# Tuning a minibinder against a RimI-like acetylase

The target is a ribosomal protein S18 acetylase RimI-like enzyme from Planococcus, possibly a single domain of it.

Target sequence: MEDATGRMSREEAVQLLAYATSVEHAANEYDEYAASETMELYGFADRERVVGCIGAAFIQPSELKIRHIAVLPSARGKGYGKKMVEAIQEKLHPHSIIAETDREAVGFYRSIGFNVTSLGEKYPGVERFYCQLVK

Starting 94-residue minibinder: SEEDYSEEEKELIRYYDKEAEKLFYEVLRIKKRLKRDEIEGVEEEIEELQQKISYIKSKNLNSVVLKQLLKNFEGLQEEYKKKSEELEEIKKSQ

Here is the predicted structure of the unmutated complex.
């Protein structure tokens, strides 16, 4: 996977980010990444084709939180999500990676080796999960 | 483990970990400036960081924070070199 962050336009990055959050929130989330000193939205490519993004934040120097992760619909099912997490590990060398997610996405984190703990229902009918990968 | 250290040693470890953490966030701030093509003064800041990091390193800390700082500082140095070369090439093409 190649780091394509520097060659993505704002519009491309917002479109990718919308798959991880929503069309309504993507532009605001992008602006938060751009303004932050401790957060960044990374774009990743396979053979010059951008296939997805990861939005990450340092909670502390040793701990990285994945805030957003998205793979283009046309690129899904090819292991790109796993490859992007591996690329972040190689780029930033975190001691641990955390994420909070829902029932629909928790399977992904479990499948790539995160330890998963239920946080119960944060909202009626909405179970949240804490996911952690320690090197 | 932390249980193998005296209270005095634990306090010293915490002190230098806090100093290393401050430098880690300085590294991140400079990386953001480079991405905005704000290269003025960055070389001097990197030289200053090198001296501070070398001092903390001389204390023989075996800490995760120091390890993270060293790795990300190396990344900053690489990013600065690449950005500086890009900007010099743009000037030559004008």
């Amino acid at each position: 996977m190649e780091d394509a962050t520097g060659r993505m336009s704002r519009e491309e990055a917002v479109q990718l980010l919308a798959y991880a959050t929503s069309v309504e929130h993507a532009a605001n989330e992008y602006d938060e990444y751009a303004a932050s000193e401790t957060m960044e939205l990374y774009g990743f490519a396979d053979r010059e084709r951008v296939v997805g993004c990861i939005g990450a934040a340092f909670i502390q120097p040793s701990e990285l939180k994945i805030r957003h992760i998205a793979v283009l619909p046309s690129a899904r099912g090819k292991g790109y999500g796993k490859k992007m997490v591996e690329a972040i590990q190689e780029k930033l060398h975190p001691h641990s990676i955390i994420a909070e997610t829902d029932r629909e996405a928790v399977g992904f984190y479990r499948s790539i080796g995160f330890n998963v703990t239920s946080l119960g229902e944060k909202y009626p009918g909405v179970e949240r999960f804490y996911c952690q990968l320690v090197k | 483990s932390e249980e193998d250290y005296s209270e005095e040693e634990k306090e010293l470890i915490r002190y230098y970990d806090k100093e290393a953490e401050k430098l880690f966030y300085e590294v991140l701030r400079i990386k953001k400036r480079l991405k905005r093509d704000e290269i003025e003064g960055v070389e001097e800041e990197i030289e200053e960081l090198q001296q501070k990091i070398s001092y903390i390193k001389s204390k023989n800390l075996n800490s995760v924070v120091l390890k993270q700082l060293l790795k990300n500082f190396e990344g900053l140095q690489e990013e600065y070199k690449k950005k500086s070369e890009e900007l010099e090439e743009i000037k030559k093409s004008q």

The site includes an acidic stretch around target E37 and E40, a patch formed by F58 and P61, and the histidines H93 and H95. The binder meets it with helices 1 and 3. All structures and binding effects here are computational predictions, not experimental measurements.

Swaps always refer to binder residues. Each mutant is built on and compared with the reference, the best design so far, which is initially the starting design.

## 1. E21D + R29M + K35R

E21 rests on target P61, while R29 and K35 form salt bridges with target E37 and E40. What does E21D + R29M + K35R do?

The mutant is predicted to bind far worse, with no reliable pose. Arginine keeps the charge at 35, so the shortened 21 or uncharged 29 may be responsible, but the swaps cannot be separated.

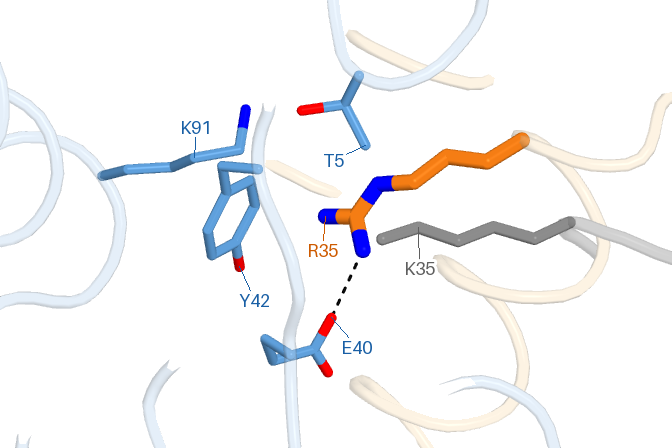
K35R near target T5, E40, Y42 and K91, with the old side chain gray, the new one orange and target residues blue. These views use one predicted model apiece and draw its polar contacts as dashes; the text counts only contacts that most of the models share.

## 2. E21N + F24L

E21 and F24 both touch target P61, and F24 also lies against F58. How does E21N + F24L fare?

It underperforms badly in silico, and its placement is uncertain. Two smaller side chains may leave this patch poorly covered.

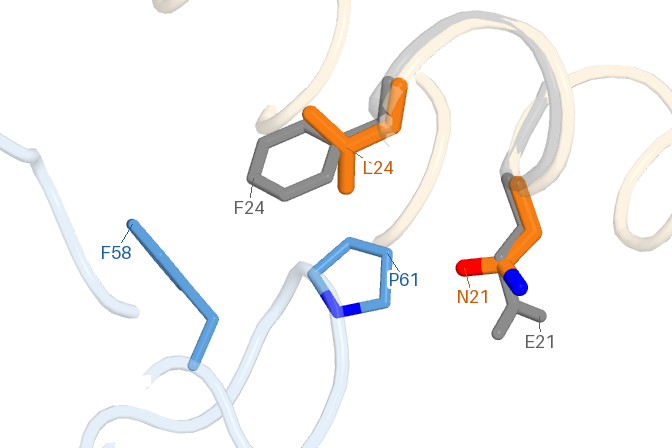
F24L + E21N overlaid on the reference pose, with target F58 and P61.

## 3. L28F + R29H

L28 contacts target T38 and F58, and R29 pairs with target E37. What follows from L28F + R29H?

The pair is expected to hurt greatly, and no dependable complex emerges. Phenylalanine may crowd the space that leucine fills, though its effect is not isolated.

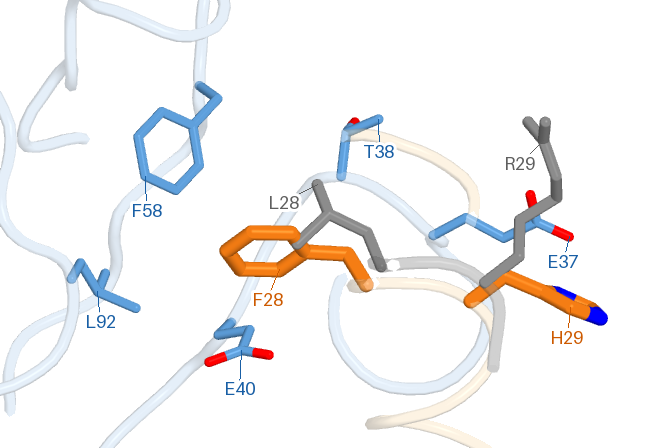
L28F + R29H beside target E37, T38 and F58.

## 4. F24L + R29N + K35E

F24 covers target F58 and P61, while R29 and K35 pair with target E37 and E40. What about F24L + R29N + K35E?

This set is predicted to be very harmful, leaving the pose unresolved. It removes an aromatic ring and puts negative charge near E40, either of which could be costly.

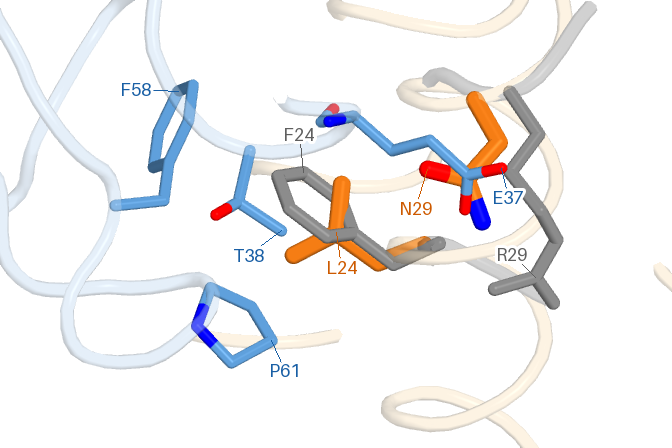
F24L + R29N overlaid on the reference pose, with target E37, F58 and P61.

## 5. F24Y + V64F

F24 sits on target F58 and P61, and V64 on target H95. How does F24Y + V64F compare?

Predicted binding is much worse, without a trustworthy pose. The added hydroxyl or the large ring at 64 might not fit.

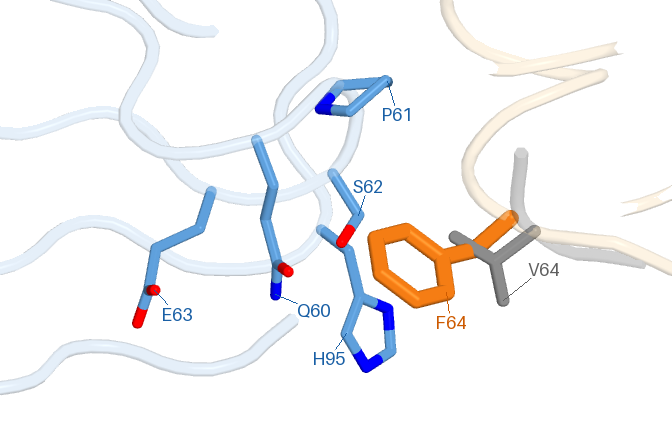
V64F overlaid on the reference pose, near target P61, S62 and H95.

## 6. F24Y + K71R

F24 meets target F58 and P61, while K71 leans on target H93. What is expected of F24Y + K71R?

Though both swaps are conservative, the mutant underperforms heavily in silico and has no settled position. F24Y is shared with the previous mutant, hinting that a hydroxyl suits this nonpolar patch poorly.

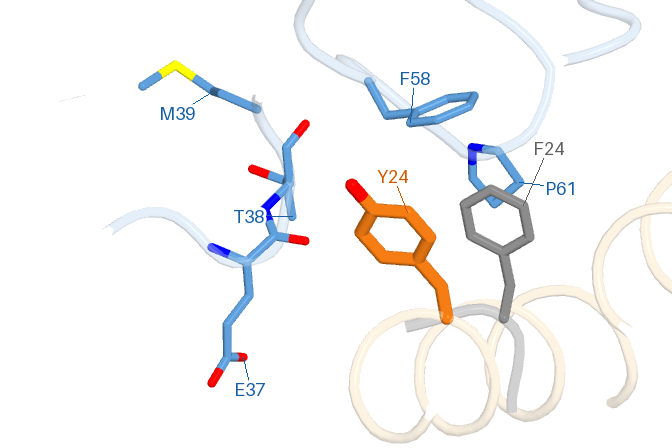
F24Y overlaid on the reference pose, near target T38, F58 and P61.

## 7. E21T + K32E + K35S

E21 touches target P61. K32 hydrogen-bonds to the backbone of target Y33, S36 and M39, contacts E37 and, like K35, pairs with E40. What does E21T + K32E + K35S bring?

The swaps are expected to hurt severely, and the pose is undetermined. Glutamate cannot replace lysine as a donor to backbone carbonyls, and the acidic surroundings probably repel it.

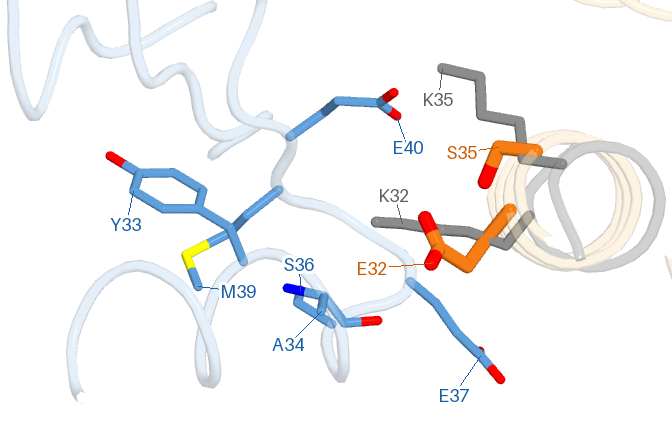
K32E + K35S overlaid on the reference pose, with target Y33, S36, M39 and E40.

## 8. Y25W + V64P + Q68W

Y25 contacts target T38 and P61, and V64 contacts target H95. Q68 touches target P61 and S62 and hydrogen-bonds to the H93 backbone. How does Y25W + V64P + Q68W do?

It is predicted to bind far worse, with no credible pose. Proline may disturb helix 3, and two tryptophans may be too bulky.

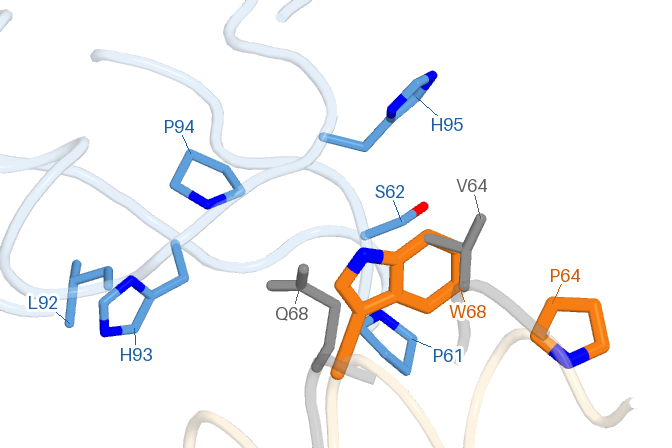
Q68W + V64P near target P61, S62, H93 and H95.

## 9. R29H + V64L

R29 forms a salt bridge with target E37, and V64 rests on target H95. What happens with R29H + V64L?

This mutant outperforms the reference in silico and replaces it. H29 hydrogen-bonds to E37 and stays against it, while the longer L64 reaches target S62 as well as H95, a plausible source of the gain. Binder K35 trades its packing on target E40 for packing and a salt bridge with D3, and binder K83 comes near the like-charged target R7. Since R29H is tolerated here, L28F becomes the likelier problem in mutant 3.

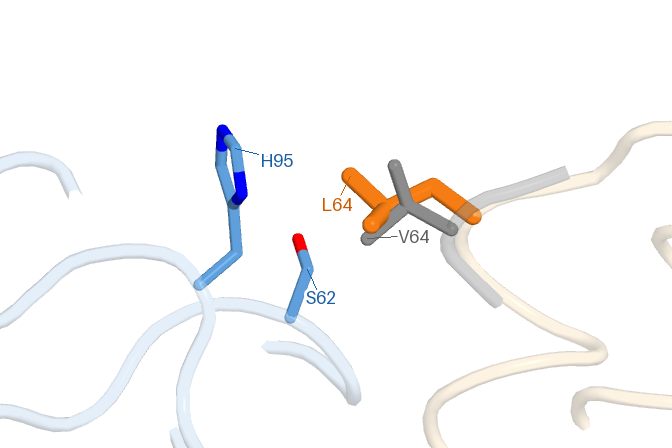
V64L beside target S62 and H95.

## 10. E21Y + F24P + K71R

E21 touches target P61, F24 touches F58 and P61, and K71 touches H93. Where does E21Y + F24P + K71R land?

The trio is predicted to be highly harmful and yields no reliable complex. Proline at 24 removes the aromatic ring and could distort helix 1.

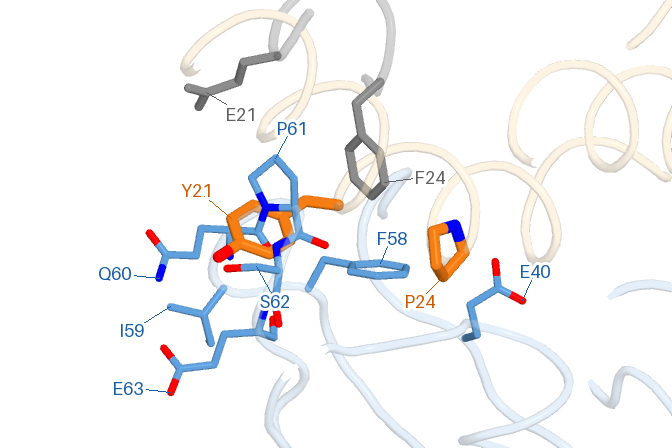
E21Y + F24P overlaid on the reference pose, with target F58, Q60 and P61.

## 11. L28K + R36K + E86R

L28 lies on target T38 and F58, R36 hydrogen-bonds to the target A34 backbone, and E86 pairs with target R7. How does L28K + R36K + E86R fare?

It underperforms sharply in silico, with an uncertain pose. Likely liabilities are a charge against F58 and an arginine facing R7.

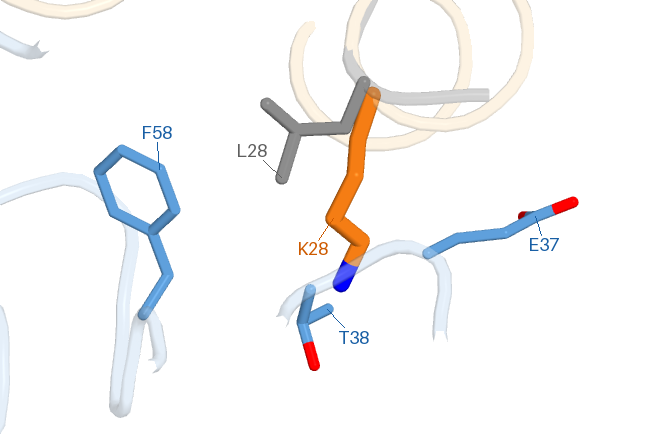
L28K overlaid on the reference pose, with target E37, T38 and F58.

## 12. F24L + E86M

F24 covers target F58 and P61, and E86 forms a salt bridge with target R7. What does F24L + E86M do?

Binding is predicted to be much worse, and placement is unclear. F24L has now appeared in three poor mutants, suggesting that leucine cannot stand in for the ring, although losing the acid may also matter.

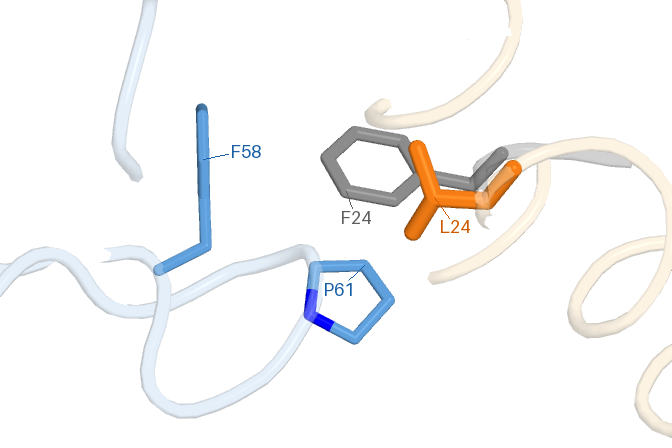
F24L overlaid on the reference pose, with target F58 and P61.

## 13. K35L + Q68N + E86A

K35 pairs with target D3 and E40, and E86 with target R7. Q68 contacts target P61, S62 and the H93 backbone. What about K35L + Q68N + E86A?

These swaps are expected to hurt considerably, leaving no dependable pose. Neither leucine nor alanine can form salt bridges, and asparagine may be too short at 68.

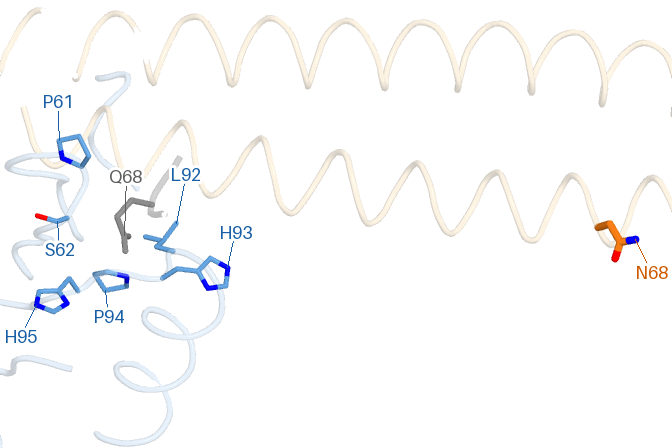
Q68N overlaid on the reference pose, with target P61, S62 and H93.

## 14. Y25E + Q68L + K83E

Y25 rests on target T38 and P61, Q68 touches target P61, S62 and H93, and K83 sits near target R7. How does Y25E + Q68L + K83E compare?

The mutant underperforms by a wide margin in silico, its pose unresolved. K83E should relieve a repulsion, but exchanging the ring at 25 for an acid may cost more.

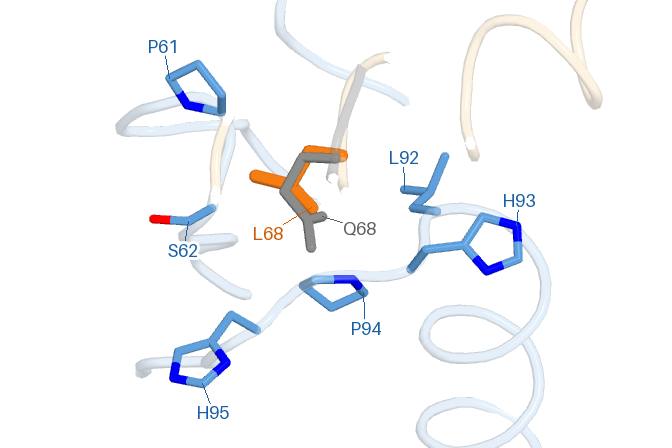
Q68L overlaid on the reference pose, with target P61, S62 and H95.

## 15. E21A + F24K + E86H

E21 and F24 share target P61, F24 also meets F58, and E86 pairs with target R7. What follows from E21A + F24K + E86H?

The combination is predicted to be very harmful, with no convincing pose. Lysine is probably a poor partner for the nonpolar F58 and P61.

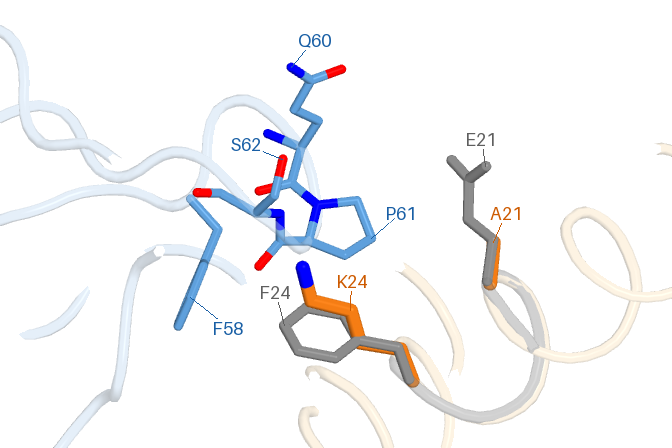
F24K + E21A overlaid on the reference pose, with target F58 and P61.

## 16. Q68E + N72K

Q68 lies against target P61 and S62 and hydrogen-bonds to the H93 backbone, while N72 bonds to the target L92 backbone. What is expected of Q68E + N72K?

It is predicted to bind far worse and cannot be placed reliably. Two new charges beside the target backbone may be costly to shield from water.

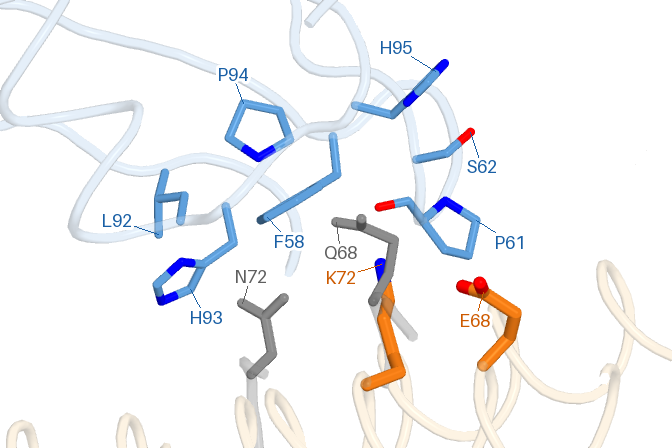
Q68E + N72K overlaid on the reference pose, with target P61, L92 and H93.

## 17. H29R + Q68L + N72Q

H29 hydrogen-bonds to target E37, Q68 contacts target P61, S62 and H93, and N72 bonds to the target L92 backbone. What does H29R + Q68L + N72Q bring?

The set is predicted to be helpful and becomes the reference. R29 restores the salt bridge with E37, Q72 keeps the L92 bond, and L68 gives up the H93 bond while packing on P61, S62 and H95. Binder Y25 leaves target T38 and P61 to hydrogen-bond with the F58 and Q60 backbone. Binder K35 bonds to target Y42 and stops packing on D3.

Nonpolar packing at 68 may contribute, though no swap is isolated. The result also points to Y25E or K83E as the trouble in mutant 14.

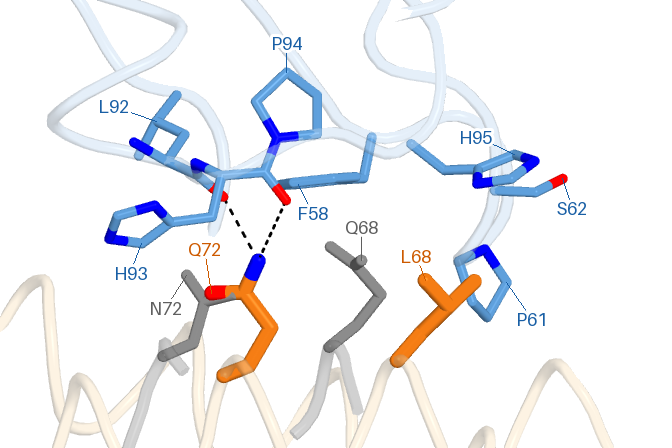
Q68L + N72Q with target P61, S62, L92 and H95.

## 18. Y25F + K71L + G75S

Y25 lies on target F58 and bonds to the F58 and Q60 backbone. K71 touches target H93, and G75 has no consistent partner. How does Y25F + K71L + G75S do?

Predicted to bind better, it takes over as the reference. F25 loses the hydrogen bonds but packs against F58 and Q60. L71 stays on H93, S75 only grazes it, and binder L64 packs against target H95. A less polar interface may explain the gain, and serine may also steady the helix better than glycine.

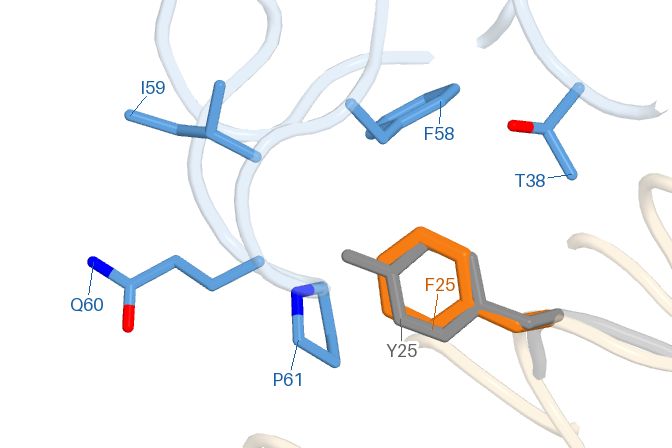
Y25F among target F58, Q60 and P61.

## 19. F24W + L64S

F24 sits on target F58 and P61, and L64 on target H95. What happens with F24W + L64S?

The pair is expected to hurt greatly, and no trustworthy pose appears. Tryptophan may be too large at 24, while serine offers H95 little to pack against.

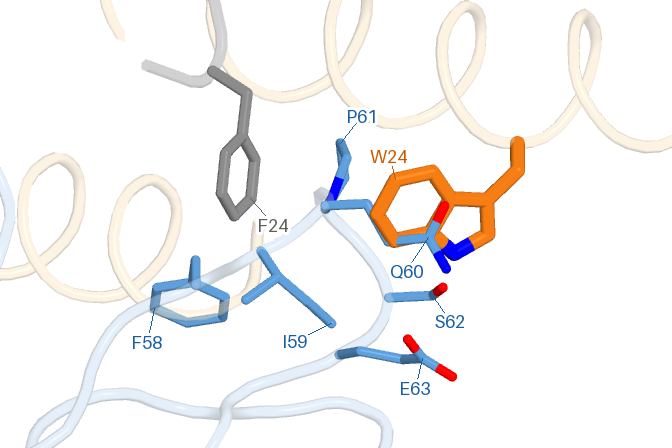
F24W overlaid on the reference pose, with target F58, Q60 and P61.

## What this target wants

The best design is mutant 18, which has a confidently modelled interface and is predicted to bind far better than the start. It carries Y25F + V64L + Q68L + K71L + N72Q + G75S, with arginine back at 29.

Final sequence: SEEDYSEEEKELIRYYDKEAEKLFFEVLRIKKRLKRDEIEGVEEEIEELQQKISYIKSKNLNSLVLKLLLLQFESLQEEYKKKSEELEEIKKSQ

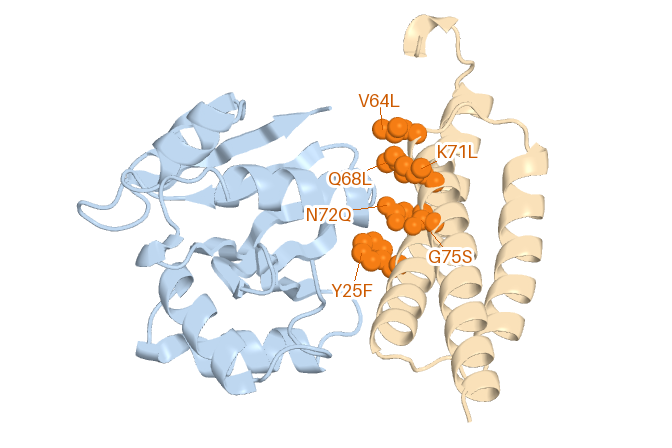
The final complex, with the target pale blue, the binder pale orange and side chains that differ from the start as orange spheres.

The predictions favor a nonpolar center. Binder F24, F25 and L28 cover target F58, with F24 and V65 on P61. Leucines at 64, 68 and 71 cover target P61, S62, H93 and H95. Every mutant that replaces F24 or L28 underperforms badly in silico, although each includes other swaps.

Around this center, the predictions favor positive charges and hydrogen-bond donors. Binder K32 bonds to the backbone of target Y33, S36 and M39, K35 engages target E40 and Y42, and Q72 bonds to the target L92 backbone. Arginine or histidine at 29 can meet target E37. At the edge, binder E21 touches target P61, R36 bonds to T5 and D37 pairs with R7, though binder K83 remains near that arginine.

The predictions argue against acids at 32 or 35, charges at 24, 25, 28 or 68, prolines in the contact helices, and larger rings at 24, 28, 64 or 68. Because swaps always come in groups, each preference is an inference.